# Substitutions in a minibinder against a CDGSH-type zinc finger

The target was a CDGSH-type zinc finger protein from Mobiluncus, possibly a single domain of it.

Target sequence: MDFAGTETANHQPYTERIDIVEGPQLRMGDDGRCAYARFCHGPAGDAWTQVATAQTPAEVAAATKVIDECPADRLTRLDPQGAVQEPDLEPLVVVAQDPQNECSAGIYVQGGIPLTDANGETYPVQNRYVLCRCADTKNTPFCDASHVNIGFDDGHING

Starting binder sequence: MSYILRINLPSGETITLESEKPIKVLRRAKIKVKYLDGSETERLFDSDDPFEVSPNAELIIYR

Folding the sequences together gives this model.
Amino acid sequence: MDFAGTETANHQPYTERIDIVEGPQLRMGDDGRCAYARFCHGPAGDAWTQVATAQTPAEVAAATKVIDECPADRLTRLDPQGAVQEPDLEPLVVVAQDPQNECSAGIYVQGGIPLTDANGETYPVQNRYVLCRCADTKNTPFCDASHVNIGFDDGHING
Amino acid sequence: MSYILRINLPSGETITLESEKPIKVLRRAKIKVKYLDGSETERLFDSDDPFEVSPNAELIIYR
């Protein structure tokens, strides 16, 4: 999986390409910035299939949920004009573990919290993002799923 | 009004989160919180109960 291979970690949006999934009722952007959190797979199937096929209000709601739960904001809802539509989330920081995948995970941030580096320069605002905790990302400060590849273990995977 | 949370990442990088609303933190790892008055709390727990961080708190995340 190719996440952030060409984008320098700095104040520019992390995007190399944006894939668009078109459905009868929904559009989804996918910019490849995966933190391997796997929230995009739910009881009604994966996000890509749900977007492509959702018709009824219930199907649309289910697809919306799996898109909006992506902690890295890799998956986003798009309106017909291509504008990003984001959920209104309360500020929350989660120092995450992934026992199912037998590793520790990054720092999930939600609520559209502006992020500033040590020099006082602010990244473009994102609704959600995952910060690297394993120190092996190629897209500092953001998670690029390297924690999975190196088997990152902070000693507390299971508590 | 701003609620500021400084995070010292294990890479050595310090980043700052700034919010108009209080920031809640949910921990699944040992963390250290340093408050503006110089007091510190070191927590080792896996509780799902988030805690609200006071303005200008510093969050130190151990690897």

Every structure and binding outcome described here was predicted computationally, not measured.

## Strands 2 and 3 and nearby loops

Trial 1, T16D/R28V, left predicted binding essentially unchanged from the starting design, which remained the parent. Binder Thr16 had formed a backbone hydrogen bond with target Thr116, while binder Arg28 had lain against target Val95 and Gln97. The variant could not be placed reliably, so its contacts were unknown.

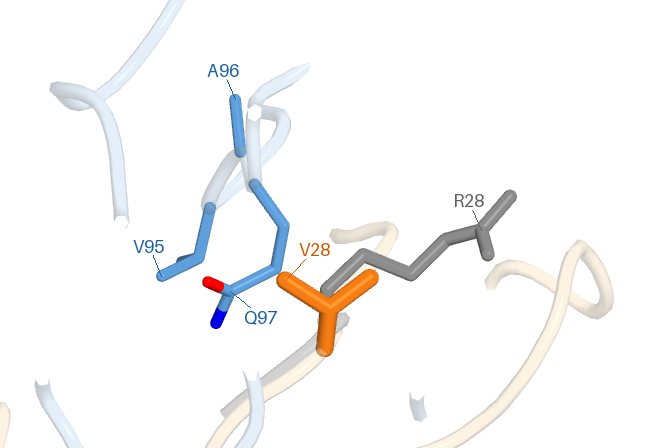
R28V with target Val95, Ala96 and Gln97, showing the old side chain in gray, the new in orange and target residues in blue. Here and below, any dashes link polar atoms that lie close in one sampled model; the discussion ignores those that don't recur across predictions.

In trial 2, V25E/R28K reduced predicted binding. Binder Val25 had grazed target Val93, and Arg28 had met target Val95 and Gln97. The new binding mode was uncertain. A charge beside a nonpolar valine may have been costly, but neither substitution was tested alone.

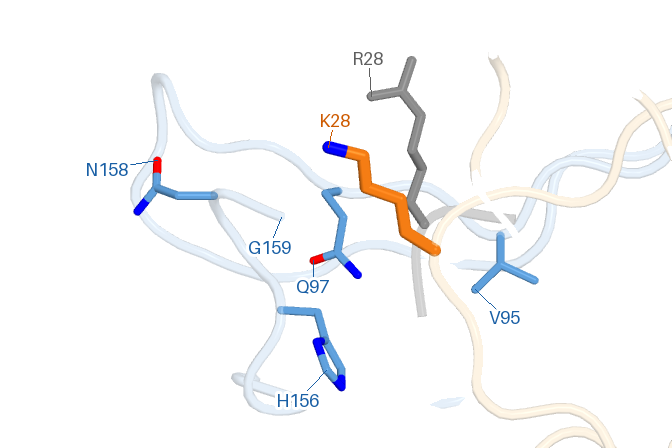
R28K near target Val95, Gln97 and His156.

The predicted effect of E13D in trial 3 was neutral. Binder Glu13 had brushed target Asp117, Tyr123, Thr140 and Pro141, whereas the shorter aspartate just reached Thr140. Binder Ser11 and Arg27 gained contacts with target Ala135 and Val95, respectively, without net benefit, and the parent was kept.

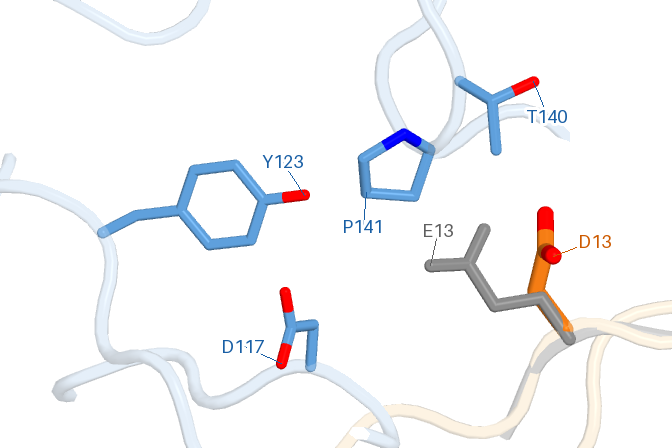
E13D with target Asp117, Tyr123, Thr140 and Pro141.

Trial 4, L5E/R63L, was predicted to diminish binding. Binder Leu5 had lightly touched target Val93, and binder Arg63 had hydrogen-bonded to the backbone of target Cys134 while resting against Phe152. No dependable pose emerged. Either the charge near Val93 or the loss of arginine's hydrogen-bond donors could have been responsible.

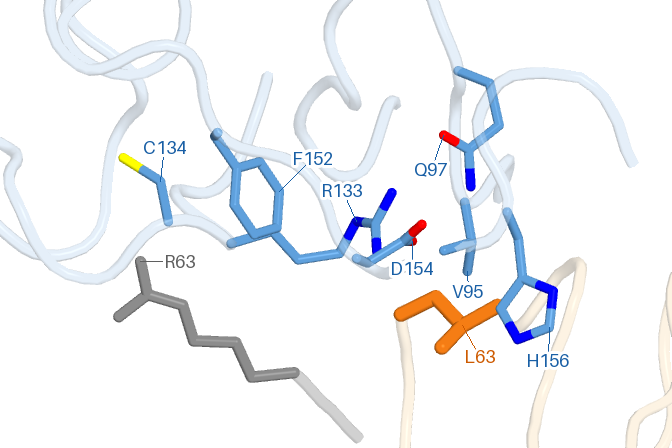
R63L overlaid on the parent's pose, near target Arg133, Cys134 and Phe152.

With L17I/A29R, trial 5 was less likely to bind, by the model. Binder Leu17 had nestled against target Val109 and Ile113, while binder Ala29 had skimmed target Val95, Gln97, Arg133 and Asp154. Isoleucine's branching may have fitted poorly, or arginine may have repelled Arg133, but the variant's placement was too uncertain to tell.

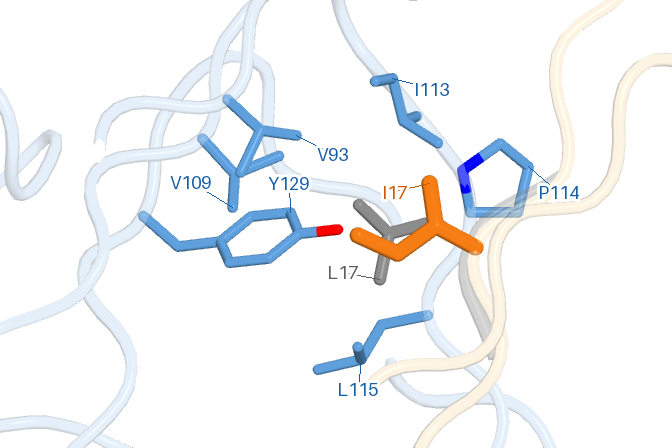
L17I among target Val109, Ile113 and Leu115.

## The rim and the strand contacts

Trial 6, R28K/N56P, improved predicted binding and became the parent. Binder Lys28 did not hold arginine's contacts with target Val95 and Gln97, and binder position 56 had no persistent contact before or after, so the contacts did not explain the gain. Proline might have stiffened its loop, although its effect was not isolated.

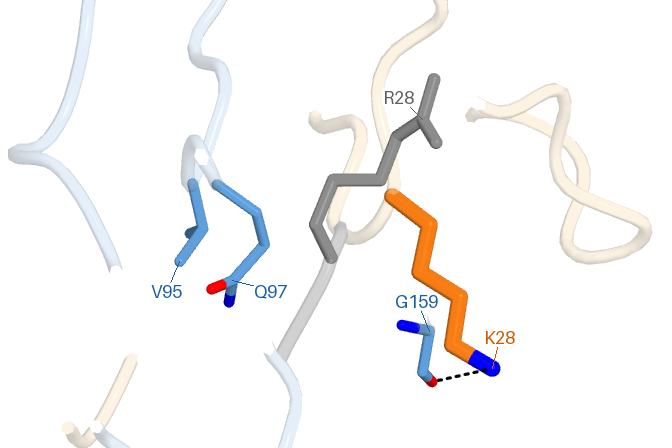
R28K beside target Val95, Gln97 and Gly159.

R43L had a negative predicted effect in trial 7. Binder Arg43, on strand 5, had made no lasting target contact, and the variant had no reliable pose. The interface offered no explanation.

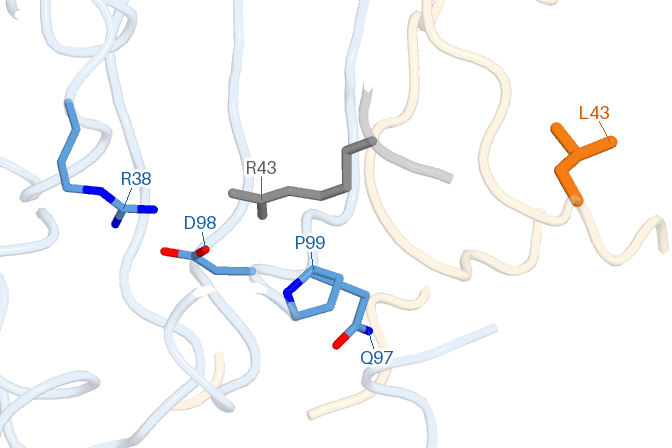
R43L overlaid on the parent's pose, with target Arg38, Gln97, Asp98 and Pro99.

Predicted binding also fell with E18D/R27K in trial 8. Binder Glu18 had shared a backbone hydrogen bond with target Pro114, and binder Arg27 had grazed target Val95. Both charges were preserved, yet the complex was poorly defined. Aspartate suits strands less well than glutamate and may have disturbed the pairing.

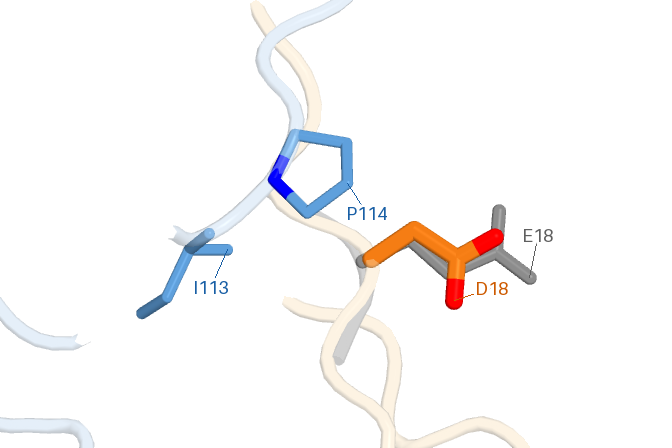
E18D next to target Ile113 and Pro114.

Trial 9, I7V/L44I, made no appreciable difference to predicted binding and was not retained. Shortening binder Ile7 removed faint contacts with target Ile107 and Leu131. Binder Ile44 just reached target His156, where leucine had had no stable partner. These contacts were probably too marginal to matter.

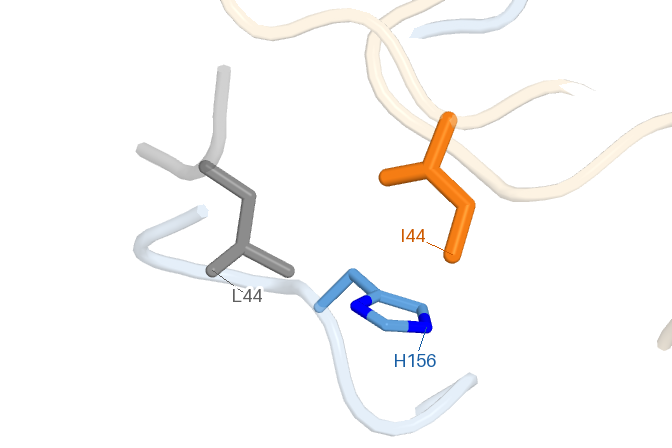
L44I near target His156, with the parent overlaid on the new pose.

In trial 10, I15L left predicted binding unchanged. Binder Ile15 had rested against target Leu115, and leucine also reached Asp117, Leu131 and Pro141. Binder Glu13 and Leu17 gained packing with target Thr140 and Leu115, respectively. A broader contact area was not enough to displace the parent.

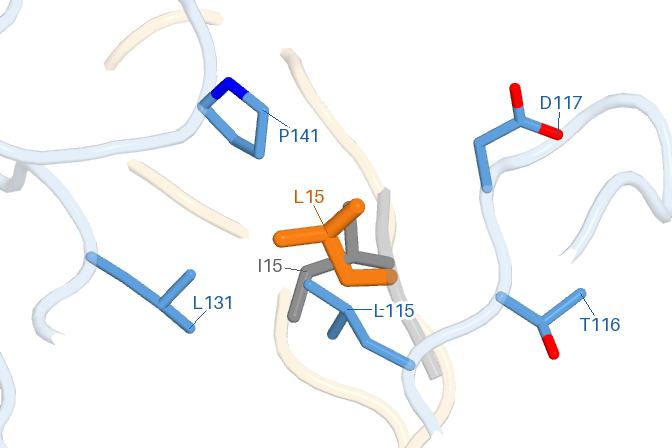
I15L among target Leu115, Asp117, Leu131 and Pro141.

L5R/A29L, in trial 11, was predicted to diminish binding. Binder Leu5 and Ala29 had made glancing contacts with target Val93 and Val95, respectively, and the variant could not be positioned with confidence. Together with trial 4, this suggested that binder position 5 tolerated charge poorly, although both trials carried a second substitution.

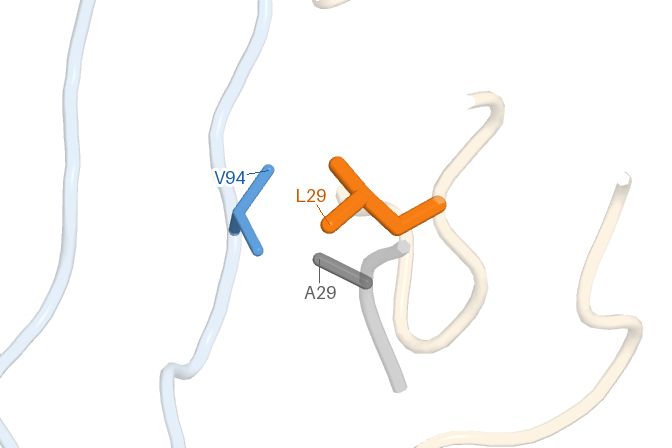
A29L beside target Val94.

Trial 12, S19P, sharply reduced predicted binding. Binder Ser19 had only brushed target Pro91 and Ile113, but it directly followed the stretch of strand 2 that paired with the target backbone. Proline lacks an amide hydrogen and restricts the chain, so it may have distorted that strand. No trustworthy pose was available to confirm this.

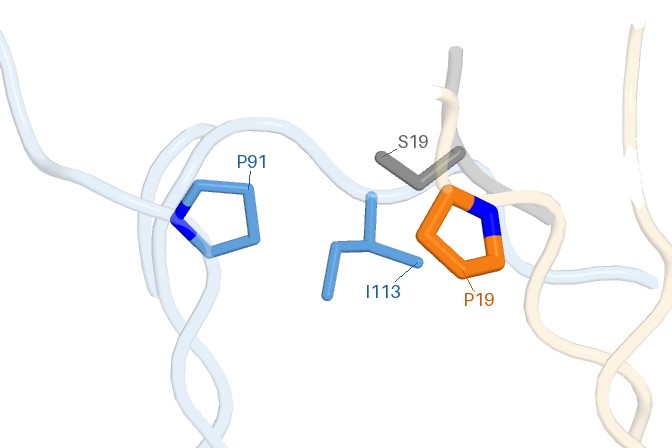
S19P with target Pro91 and Ile113.

The predicted effect of L17F in trial 13 was negative. Binder Leu17 had sat against target Ile113, while the phenylalanine's contacts remained unresolved. Since isoleucine had also appeared in a poorer variant, this site may have required leucine's shape as well as its hydrophobicity.

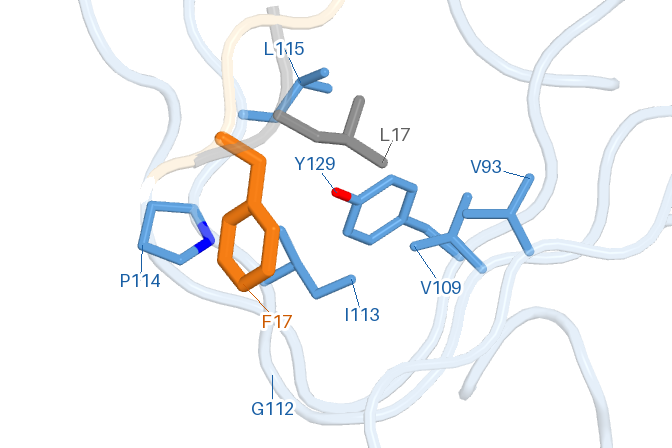
L17F overlaid on the parent's pose, among target Val109, Ile113 and Leu115.

Trial 14, I15L/P55E, was predicted to boost binding and became the parent. Binder Leu15 again extended from target Leu115 to Asp117, Leu131 and Pro141, with the same neighboring gains as in trial 10. Because I15L alone had been neutral in the same parent, P55E appeared to make the difference, alone or together with it. Neither proline nor glutamate at binder position 55 held a target contact, leaving the mechanism unclear.

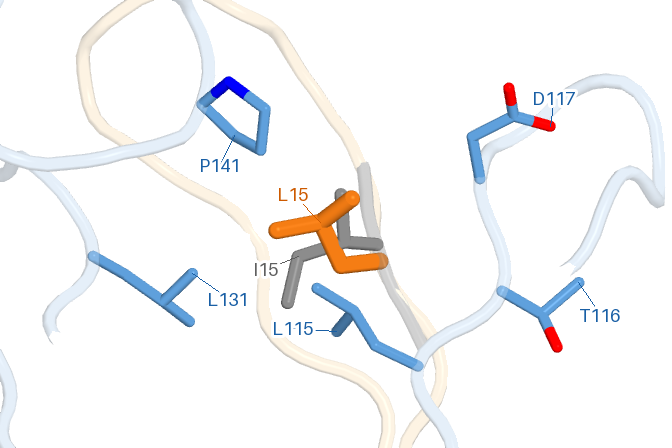
I15L with target Leu115, Thr116, Asp117, Leu131 and Pro141.

## Around target His156 and Val94

In trial 15, F45P greatly improved predicted binding and was carried forward. Binder Phe45 had had no consistent target contact, whereas proline settled against target His156. Packing was lost between binder Lys28 and target Val95, and between binder Arg63 and target Cys134. Proline rings often stack favorably against aromatic side chains, and this contact, perhaps with a more rigid loop, may have outweighed those losses.

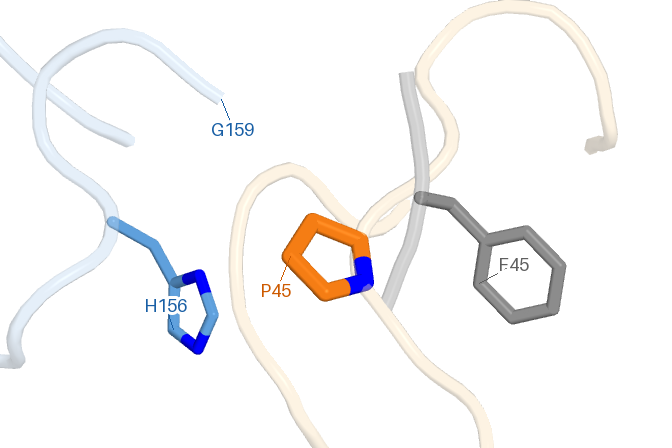
F45P near target His156 and Gly159.

L26G/I31R made trial 16 far less likely to bind, by the model. Binder Gly26 kept leucine's backbone hydrogen bonds to target Val93 and Val95 but lost its packing against Val94. Binder Arg31 lacked isoleucine's light touch on target Val95. Elsewhere, binder Leu5 and Lys28 gained packing with target Val93 and Val94, while binder Glu13 and Pro45 lost theirs with target Pro141 and His156. Glycine probably loosened the strand and uncovered nonpolar surface, though arginine may have contributed.

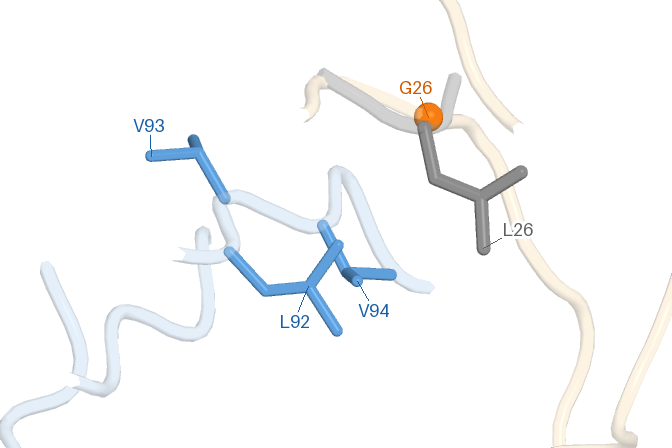
L26G opposite target Leu92, Val93 and Val94.

## The whole interface

The best design came from trial 15 and carried I15L/R28K/F45P/P55E/N56P. Its modelled interface was confident, and predicted binding was greatly improved over the start.

Final binder sequence: MSYILRINLPSGETLTLESEKPIKVLRKAKIKVKYLDGSETERLPDSDDPFEVSEPAELIIYR

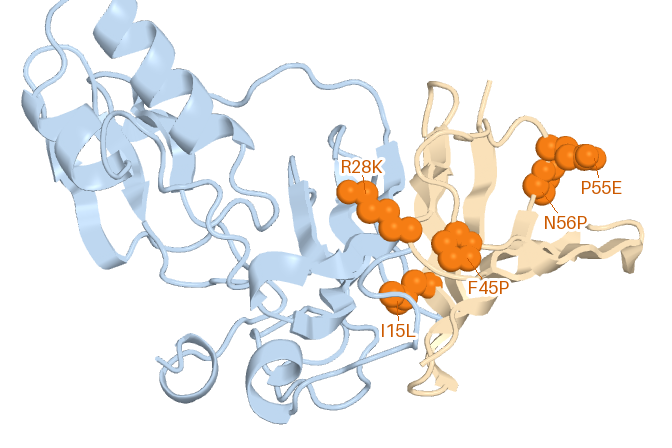
The final complex, with the target pale blue, the binder pale orange and side chains that differ from the start as orange spheres.

The predictions favored a binder that paired two strands with the target backbone. Binder Thr14, Thr16 and Glu18 bonded to target Ala118, Thr116 and Pro114, while binder Lys24, Leu26 and the adjoining Lys28 ran along target Pro91 to Gln97. Aliphatic side chains covered the nonpolar surface: binder Leu15 (or isoleucine) on target Leu115, binder Leu17 and Ile23 on target Ile113, binder Leu26 on target Val94, and binder Ile61 on target Ile107.

In the loops, the clearest preference was for proline at binder position 45, against target His156. The favored design also kept binder Lys21 in a salt bridge with target Glu90, binder Arg63 bonded to the backbone of target Cys134, and binder Glu55 and Pro56 outside the contact surface.

On the binder, the predictions argued against proline at position 19, phenylalanine at 17 and leucine at 43. Less certainly, because the substitutions came in pairs, they disfavored glycine at 26 and charges at 5 or 25.